# Minibinder variants against a DUF2203 domain-containing protein

The starting design is a 63-residue minibinder that lays two helices and a C-terminal loop against a DUF2203 domain-containing protein from Chloroflexota.

Target sequence: MQARYYTVEEANALLPSLRSVVKELLEARQRIVDAQPELWPTLEKAVGNGGSRKAGAVLADFEKIQRAVKAIEGLGLQLKDINTGLIDFLSERDGREVYLCWRFDEPRVAHWHDLDAGFAGRQPL

Starting binder sequence: MLTRAERIRRFRRFWRRFLRQIEQAIEDVKTDGRLSRAERRRKLRILPAPRKFTRTILASPRN

The predicted pose of the binder on its target:
């Protein structure tokens, strides 16, 4: 996979379509979490030969997340936290590589951090 | 009422168990000599997405 670099402007320009992908991912995740007590019995039935509306819905949510993760990776982005929708964009700042850092609940890409610093070490742009 | 730490621990315990169940099911299907090639392919088509999700959720930082 080749590295894809984003400027701040490019990252923010991508945000409307990226937000749509991450929203669908987070909604599917929540439906799966809400079904937790029944997940294995439901999946086991689907594997074994059981068909039901519930089994189909659960499997569709797993597939939506798989497609969303692939779409994010296909843009050259890193999904750092599936629980919050935390995304890192590879970028350059003052001649060195950094990550631009965006979480789904933030209106724009407005933070950065060094490659090994993570969310906890991020700074305002 | 559970503390936040207890909720996180129960959450992670569930998903680790779920991953073990998926991985065991994959191995069982791969080694079941009674399945036709088509049946094996159909059963194995279902499991990768749940497995990937579970690995991802377990790899994510705690909140």
């Amino acid at each position: 996979m080749q590295a894809r670099y984003y400027t701040v402007e490019e990252a923010n320009a991508l945000l409307p379509s990226l937000r749509s992908v991450v929203k669908e991912l987070l909604e599917a995740r929540q439906r799966i979490v809400d079904a937790q007590p029944e997940l294995w019995p439901t999946l086991e039935k689907a594997v074994g030969n059981g068909g039901s509306r519930k089994a189909g819905a659960v499997l569709a949510d797993f597939e939506k997340i798989q497609r969303a993760v692939k779409a994010i990776e296909g843009l050259g982005l890193q999904l750092k936290d599936i629980n919050t929708g935390l995304i890192d964009f590879l970028s350059e700042r003052d001649g060195r590589e950094v990550y631009l850092c965006w979480r789904f609940d933030e209106p724009r890409v407005a933070h950065w951090h060094d490659l090994d610093a993570g969310f906890a070490g991020r700074q305002p742009l | 009422m559970l503390t936040r730490a207890e909720r996180i621990r129960r959450f992670r315990r569930f998903w680790r168990r779920f991953l073990r169940q998926i991985e065991q099911a994959i191995e069982d299907v791969k080694t079941d000599g009674r399945l036709s090639r088509a049946e094996r392919r159909r059963k194995l088509r279902i499991l990768p997405a749940p497995r990937k999700f579970t690995r991802t959720i377990l790899a994510s930082p705690r909140n």

On binder helix 1, F11, F14, W15 and F18 cover the target around V33, Q36 and L39, while Q21 and I22 meet target W40 and L43. On helix 2, K43, I46 and L47 gather around target V47, and P50 and F53 rest against target F62. Binder P61, in the loop, reaches target D81.

All structures and outcomes here are computed predictions, and none has been tested experimentally. Each candidate is made from and compared with the template, meaning the best design so far. Mutations are always in the binder.

## Q21N

The Q21N mutation boosts predicted affinity for the target. Position 21, on helix 1, lies against target W40 with either side chain, so the contacts alone do not explain the gain. Asparagine keeps the amide but is one methylene shorter, and it may settle beside the indole ring with less loss of freedom. Q21N enters the template.

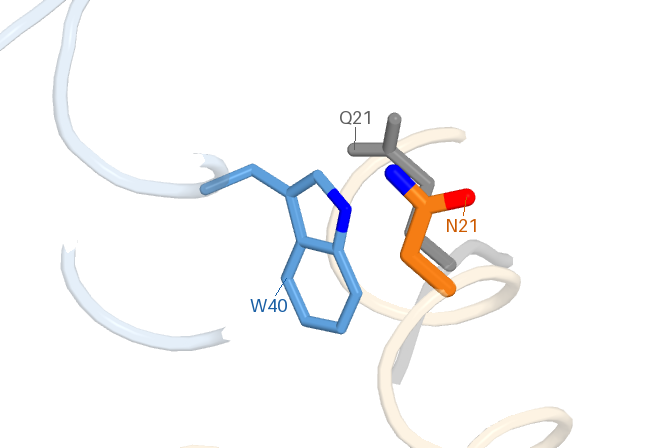
Q21N beside target W40, with the old side chain in gray, the new one in orange and the target in blue. The close-ups each come from a single predicted structure, whose polar contacts are dashed; the discussion ignores those that don't recur across predictions.

## W15F + N21Q

The binder is modified through W15F + N21Q, and its predicted affinity falls sharply. In the template, these helix 1 residues touch target L39 and W40 respectively, but the candidate cannot be placed reliably on the target. Phenylalanine offers a smaller ring without the indole NH, and N21Q restores the less favored amide. Their shares of the loss cannot be separated, and neither is kept.

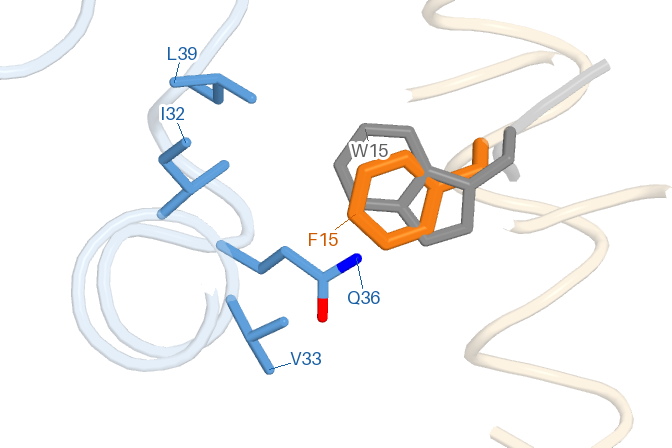
W15F with target I32, V33, Q36 and L39.

## I22H

I22H is predicted to be a large regression from the template. Isoleucine at this helix 1 position makes an aliphatic contact with target L43, whereas the histidine candidate has no dependable binding arrangement. A flat, polar ring is probably a poor substitute next to leucine. I22 stays.

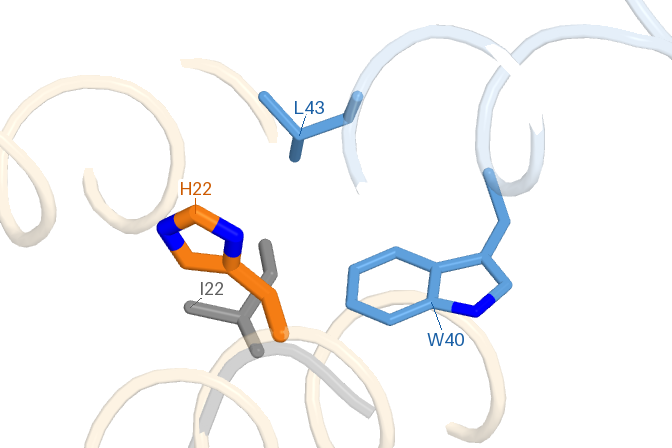
I22H laid onto the template's pose, near target W40 and L43.

## P50W

The P50W variant is expected to lose a great deal of affinity. Binder P50 tucks its compact ring between helix 2 and target L43 and F62. With tryptophan there, the placement of the binder becomes uncertain, plausibly because the indole is too large for the space. The template keeps P50.

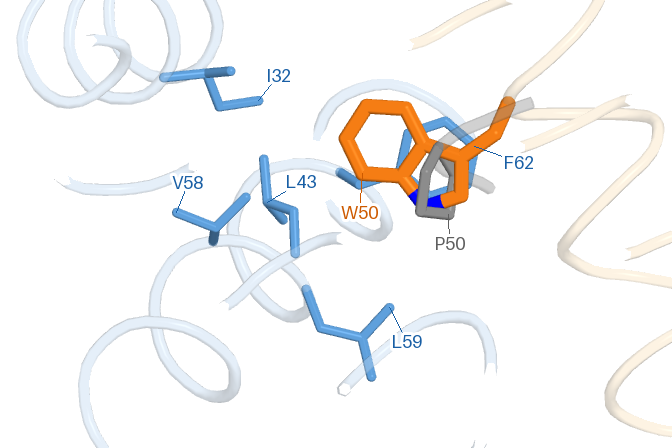
P50W among target I32, L43, V58, L59 and F62.

## F53V

The F53V mutation improves computed affinity. From helix 2, phenylalanine reaches target R29, I32, F62, I65 and I82. Valine keeps target F62 and I65, adds Q66 and gives up the rest, while binder I22 loses its contact with target L43.

The smaller hydrophobic side chain may let helix 2 seat more comfortably against the target helix. Touching more residues does not necessarily make a better fit. F53V is carried forward.

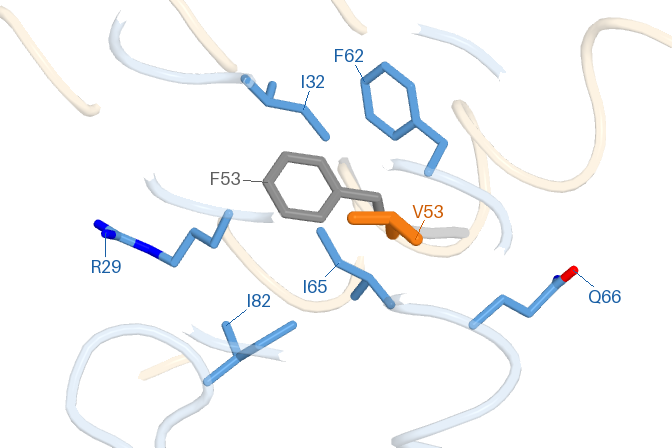
F53V with target R29, I32, F62, I65, Q66 and I82.

## K52F + R62S

With K52F + R62S in the binder, its modelled affinity rises. On helix 2, K52 only grazes target Q66, whereas F52 lies across target Q66, V69 and K70. An aromatic ring suits a surface made of valine and the aliphatic stems of glutamine and lysine. In the binder loop, neither R62 nor S62 makes a lasting contact, and elsewhere binder I22 loses a contact with target W40.

The new packing makes K52F the likelier contributor, but this candidate does not isolate it. Both mutations join the template.

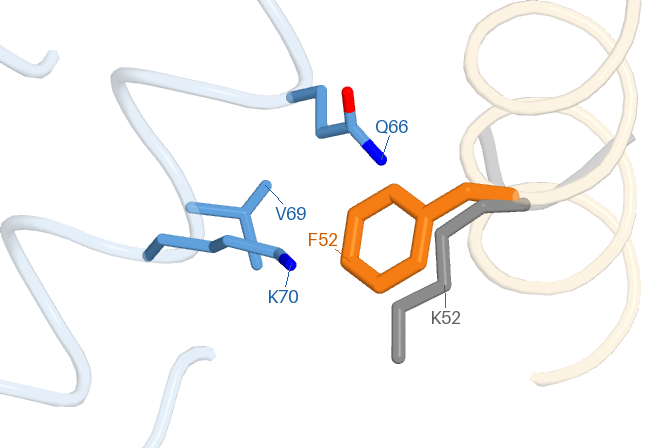
K52F with target Q66, V69 and K70.

## P48G

P48G is a predicted improvement on the template. This helix 2 position only brushes target Q66, before and after. The contact changes lie elsewhere: binder W15 gains a hydrogen bond to target Q36, and binder S62 gains hydrogen bonds to target D81 and, through the backbone, N83.

Proline restricts the backbone and lacks the amide hydrogen used in helical hydrogen bonding, so removing it here may let the binder settle differently as a whole. P48G is carried forward.

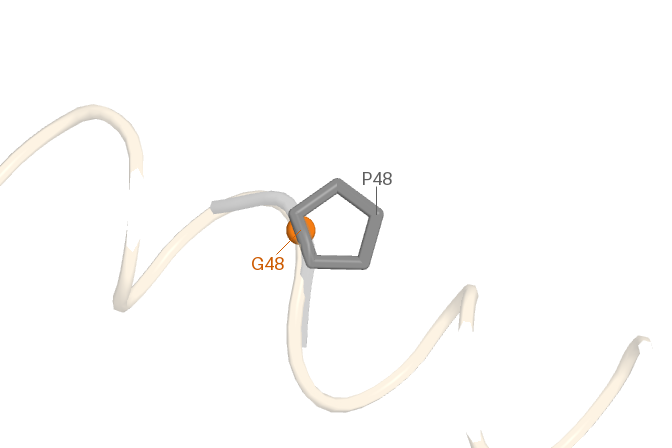
P48G on the binder, with no target residue close enough to be drawn.

## I22F

The I22F variant is predicted to lose substantial affinity. Phenylalanine keeps the isoleucine's contact with target L43 and also reaches target W40. However, binder W15 loses both its hydrogen bond and its packing with target Q36, and binder I46 parts from target V47.

Since histidine also fares badly here, the difficulty seems to be the shape or bulk of a ring, whether polar or not. The template retains I22.

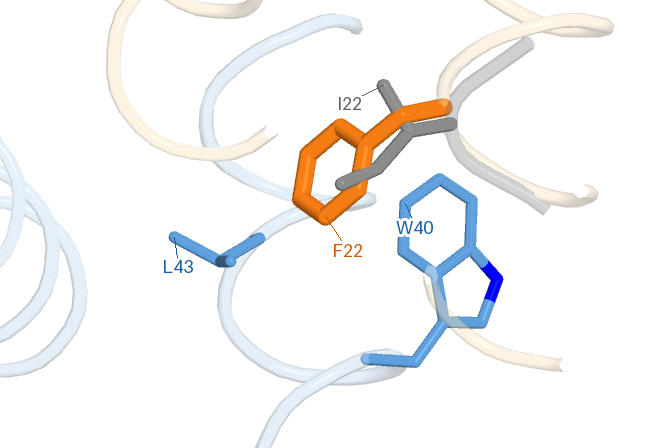
I22F beside target W40 and L43.

## S62N

The S62N mutation leaves predicted affinity about the same. Serine in the binder loop hydrogen bonds to target D81 and N83, while asparagine finds no persistent partner. These bonds therefore seem to contribute little, as is common near a flexible chain end where water competes for the same groups. S62 remains in the template.

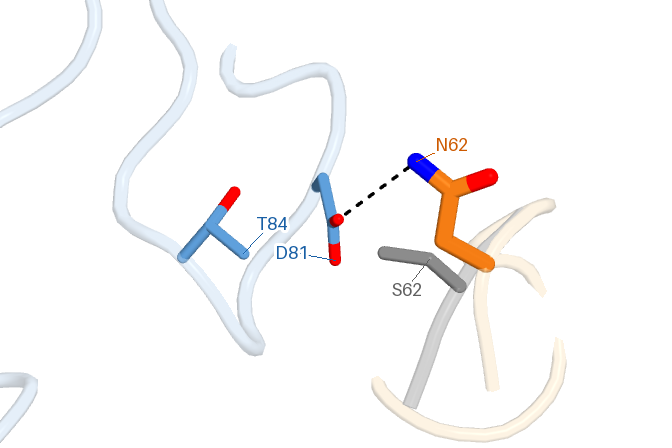
S62N near target D81 and T84.

## N21Q + A49L

When the binder carries N21Q + A49L, its computed affinity drops steeply. Position 21 still touches target W40. On helix 2, A49 sits against target F62, E63 and Q66, and leucine loses the F62 contact. Binder I22 and L47 both leave target L43, and the hydrogen bond from binder W15 to target Q36 disappears.

The larger side chain may wedge the helices away from the target, but glutamine is already the less favored residue at 21, so the loss cannot be assigned to A49L alone. Neither mutation is kept.

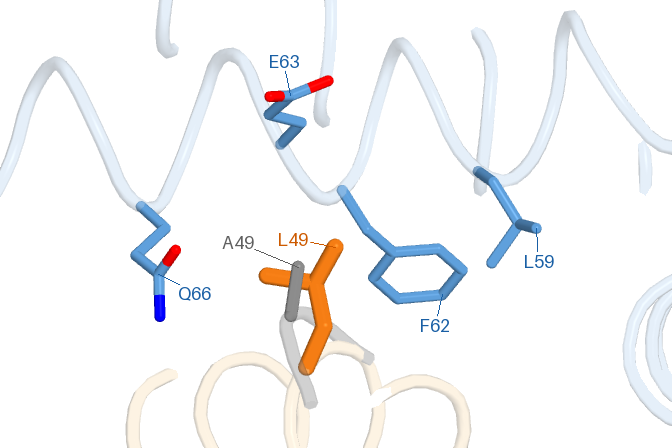
A49L with target L59, F62, E63 and Q66.

## A49Q

A49Q is modelled as a regression from the template. Like leucine, glutamine touches target E63 and Q66 but lacks the alanine's contact with target F62. Binder W15 disengages from target Q36, and binder L47 from target L43. With no second mutation involved, this suggests that a small residue at 49 helps helix 2 approach closely. A49 stays.

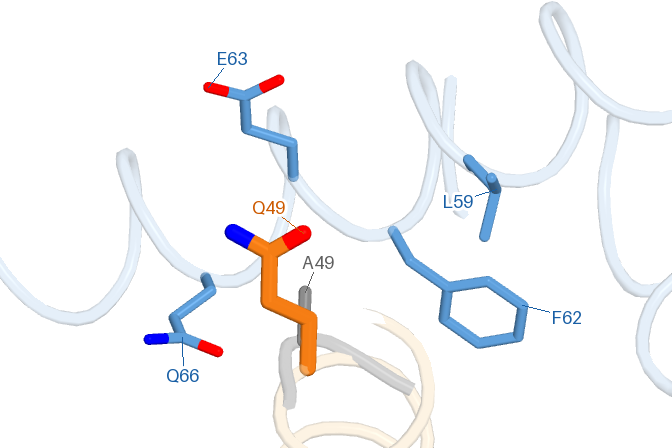
A49Q with target L59, F62, E63 and Q66.

## F11Q

The F11Q variant is expected to keep roughly the affinity of the template. There, F11 on helix 1 makes only glancing contact with target R29, V33, Q36 and N83. Glutamine forms a hydrogen bond to target Q36, while binder W15 loses its bond and packing with that same residue. One interaction may simply offset the other. The template is unchanged.

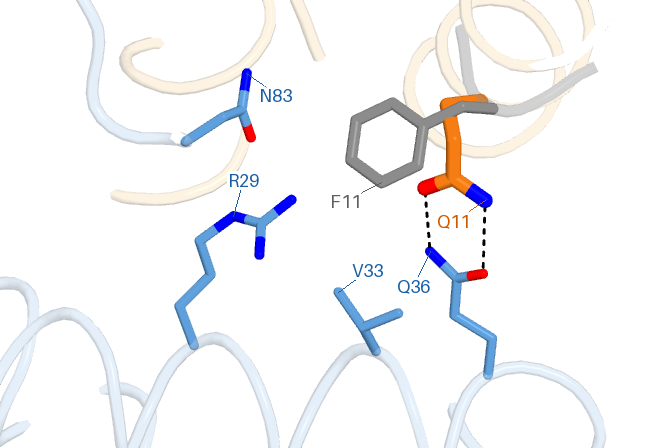
F11Q near target R29, V33, Q36 and N83.

## F14W

The F14W mutation has little effect on modelled affinity. Either ring on helix 1 rests on target Q36 and L39, and in this candidate binder F11 also settles against target V33. The site appears to have room for a larger aromatic residue without rewarding the extra surface. F14 is retained.

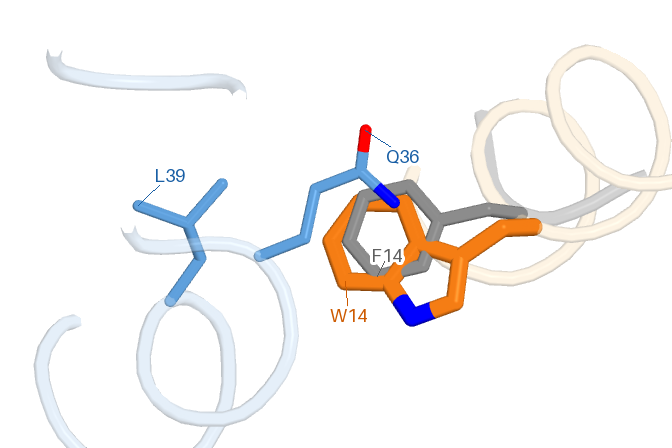
F14W beside target Q36 and L39.

## N63Q

The binder is altered through N63Q, and its predicted affinity holds steady. This last residue of the loop skims target R29 and N83 as asparagine, and target D81 and N83 as glutamine. Neither amide is firmly engaged, which probably explains why the added length matters little. The mutation is not carried forward.

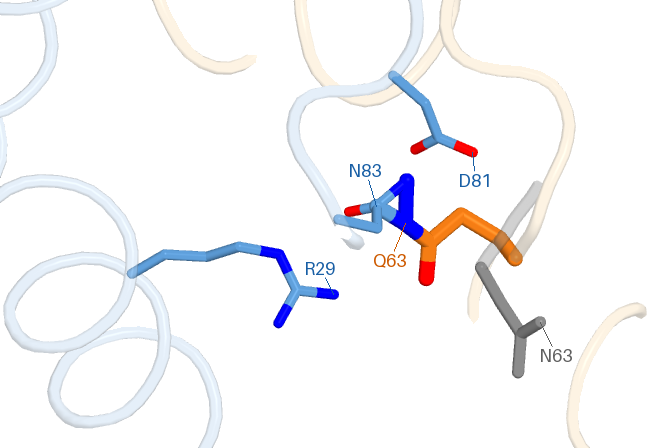
N63Q near target R29, D81 and N83.

## F11V + P50I

F11V + P50I is a predicted step down from the template. On helix 1, valine loses the light contacts of F11. On helix 2, isoleucine keeps the proline's contacts with target L43 and F62 and adds target L59. Binder A25 now meets target W40, but binder W15 lets go of target Q36, and binder I22 of target L43.

Extra bulk at 50 may displace helix 1, an inference consistent with P50W, although a cost from F11V cannot be excluded. Neither mutation is adopted.

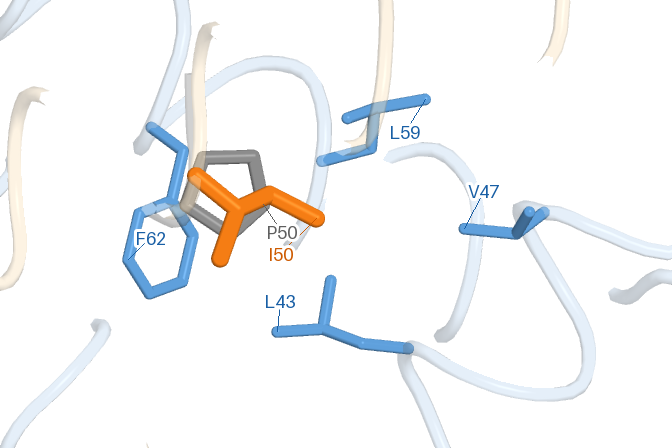
P50I among target L43, V47, L59 and F62.

## R42G

The R42G variant is predicted to bind about as well as the template. Arginine on helix 2 donates a hydrogen bond to the backbone of target V47, whereas glycine makes no sustained contact. The backbone bond between binder S62 and target N83 also goes. The arginine's bond seems dispensable, perhaps because neighboring binder K43 engages the same stretch of target backbone. R42 stays in the template.

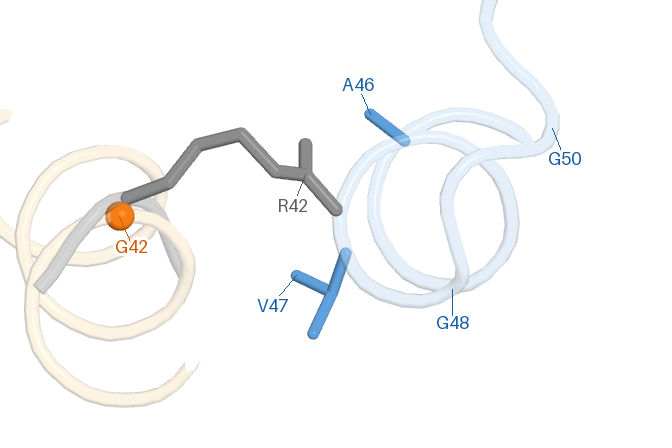
R42G near target A46, V47, G48 and G50.

## A49Y

The A49Y mutation compromises predicted affinity. Tyrosine touches target F62, E63 and Q66 just as alanine does, yet binder W15 loses its hold on target Q36 and binder I22 separates from target L43. Loss of contact with target F62 therefore cannot account for every result at 49. A likelier common cause is that bulk under helix 2 disturbs the seating of helix 1. The template keeps A49.

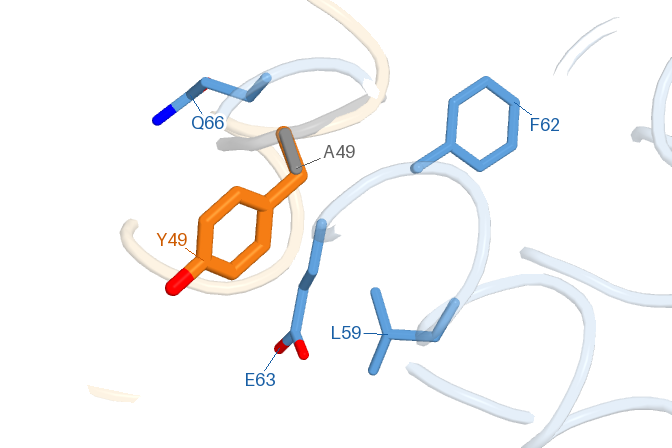
A49Y with target L59, F62, E63 and Q66.

## N21L + A49K

With N21L + A49K, the binder's computed affinity falls. Leucine at 21 maintains the contact with target W40. Lysine at 49 lies along target E63 and Q66 and forms a salt bridge with E63, but it misses target F62. Binder W15 again comes away from target Q36, and binder V53 from target Q66.

The charge pair does not make up for the combined cost. The result fits a preference for a small residue at 49, though the effect of N21L alone is unknown. Neither mutation is kept.

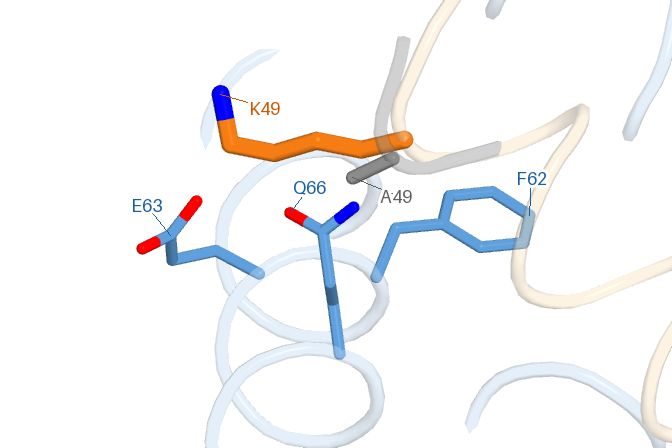
A49K with target F62, E63 and Q66.

## Q21N + P48G + K52F + F53V + R62S

The best design overall is the template established with P48G, which also carries Q21N, K52F, F53V and R62S. Its predicted affinity is far better than that of the starting design, and its interface is modelled with confidence.

Final binder sequence: MLTRAERIRRFRRFWRRFLRNIEQAIEDVKTDGRLSRAERRRKLRILGAPRFVTRTILASPSN

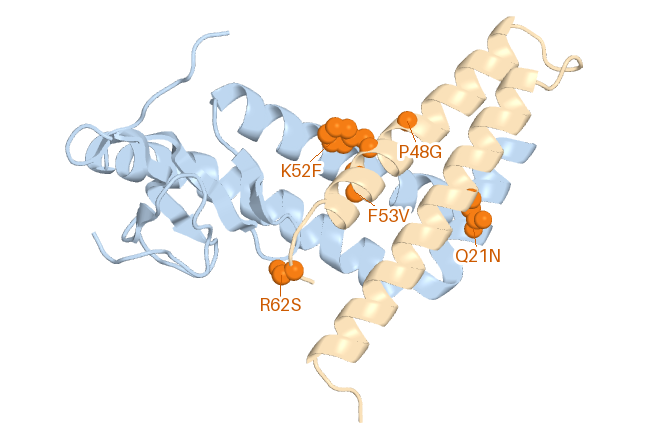
The whole final complex, with the target in pale blue, the binder in pale orange and the side chains that differ from the start as orange spheres.

## What the predictions favor against this target

The predictions favor a closely fitted hydrophobic face over target L39, W40, L43, V47 and F62. On binder helix 1, this means aromatic residues at 14, 15 and 18, asparagine in preference to glutamine at 21, and an aliphatic isoleucine at 22. On helix 2, I46 and L47 cover target V47 while binder K43 bonds to the target backbone, although these positions are not varied here.

Around target F62, compact binder residues do best: alanine at 49, proline at 50 and valine at 53. Glycine is preferred to proline at 48. Phenylalanine at 52, favored together with serine at 62, extends the interface to target V69 and K70.

The changes to avoid are rings at binder position 22 and larger side chains at 49 or 50, even when they add a local contact or a salt bridge. Binder positions 11, 42, 62 and 63 each tolerate the single substitution tried, as 14 does a larger ring. Peripheral hydrogen bonds appear to matter less than side chains sized to let both helices sit on the target together.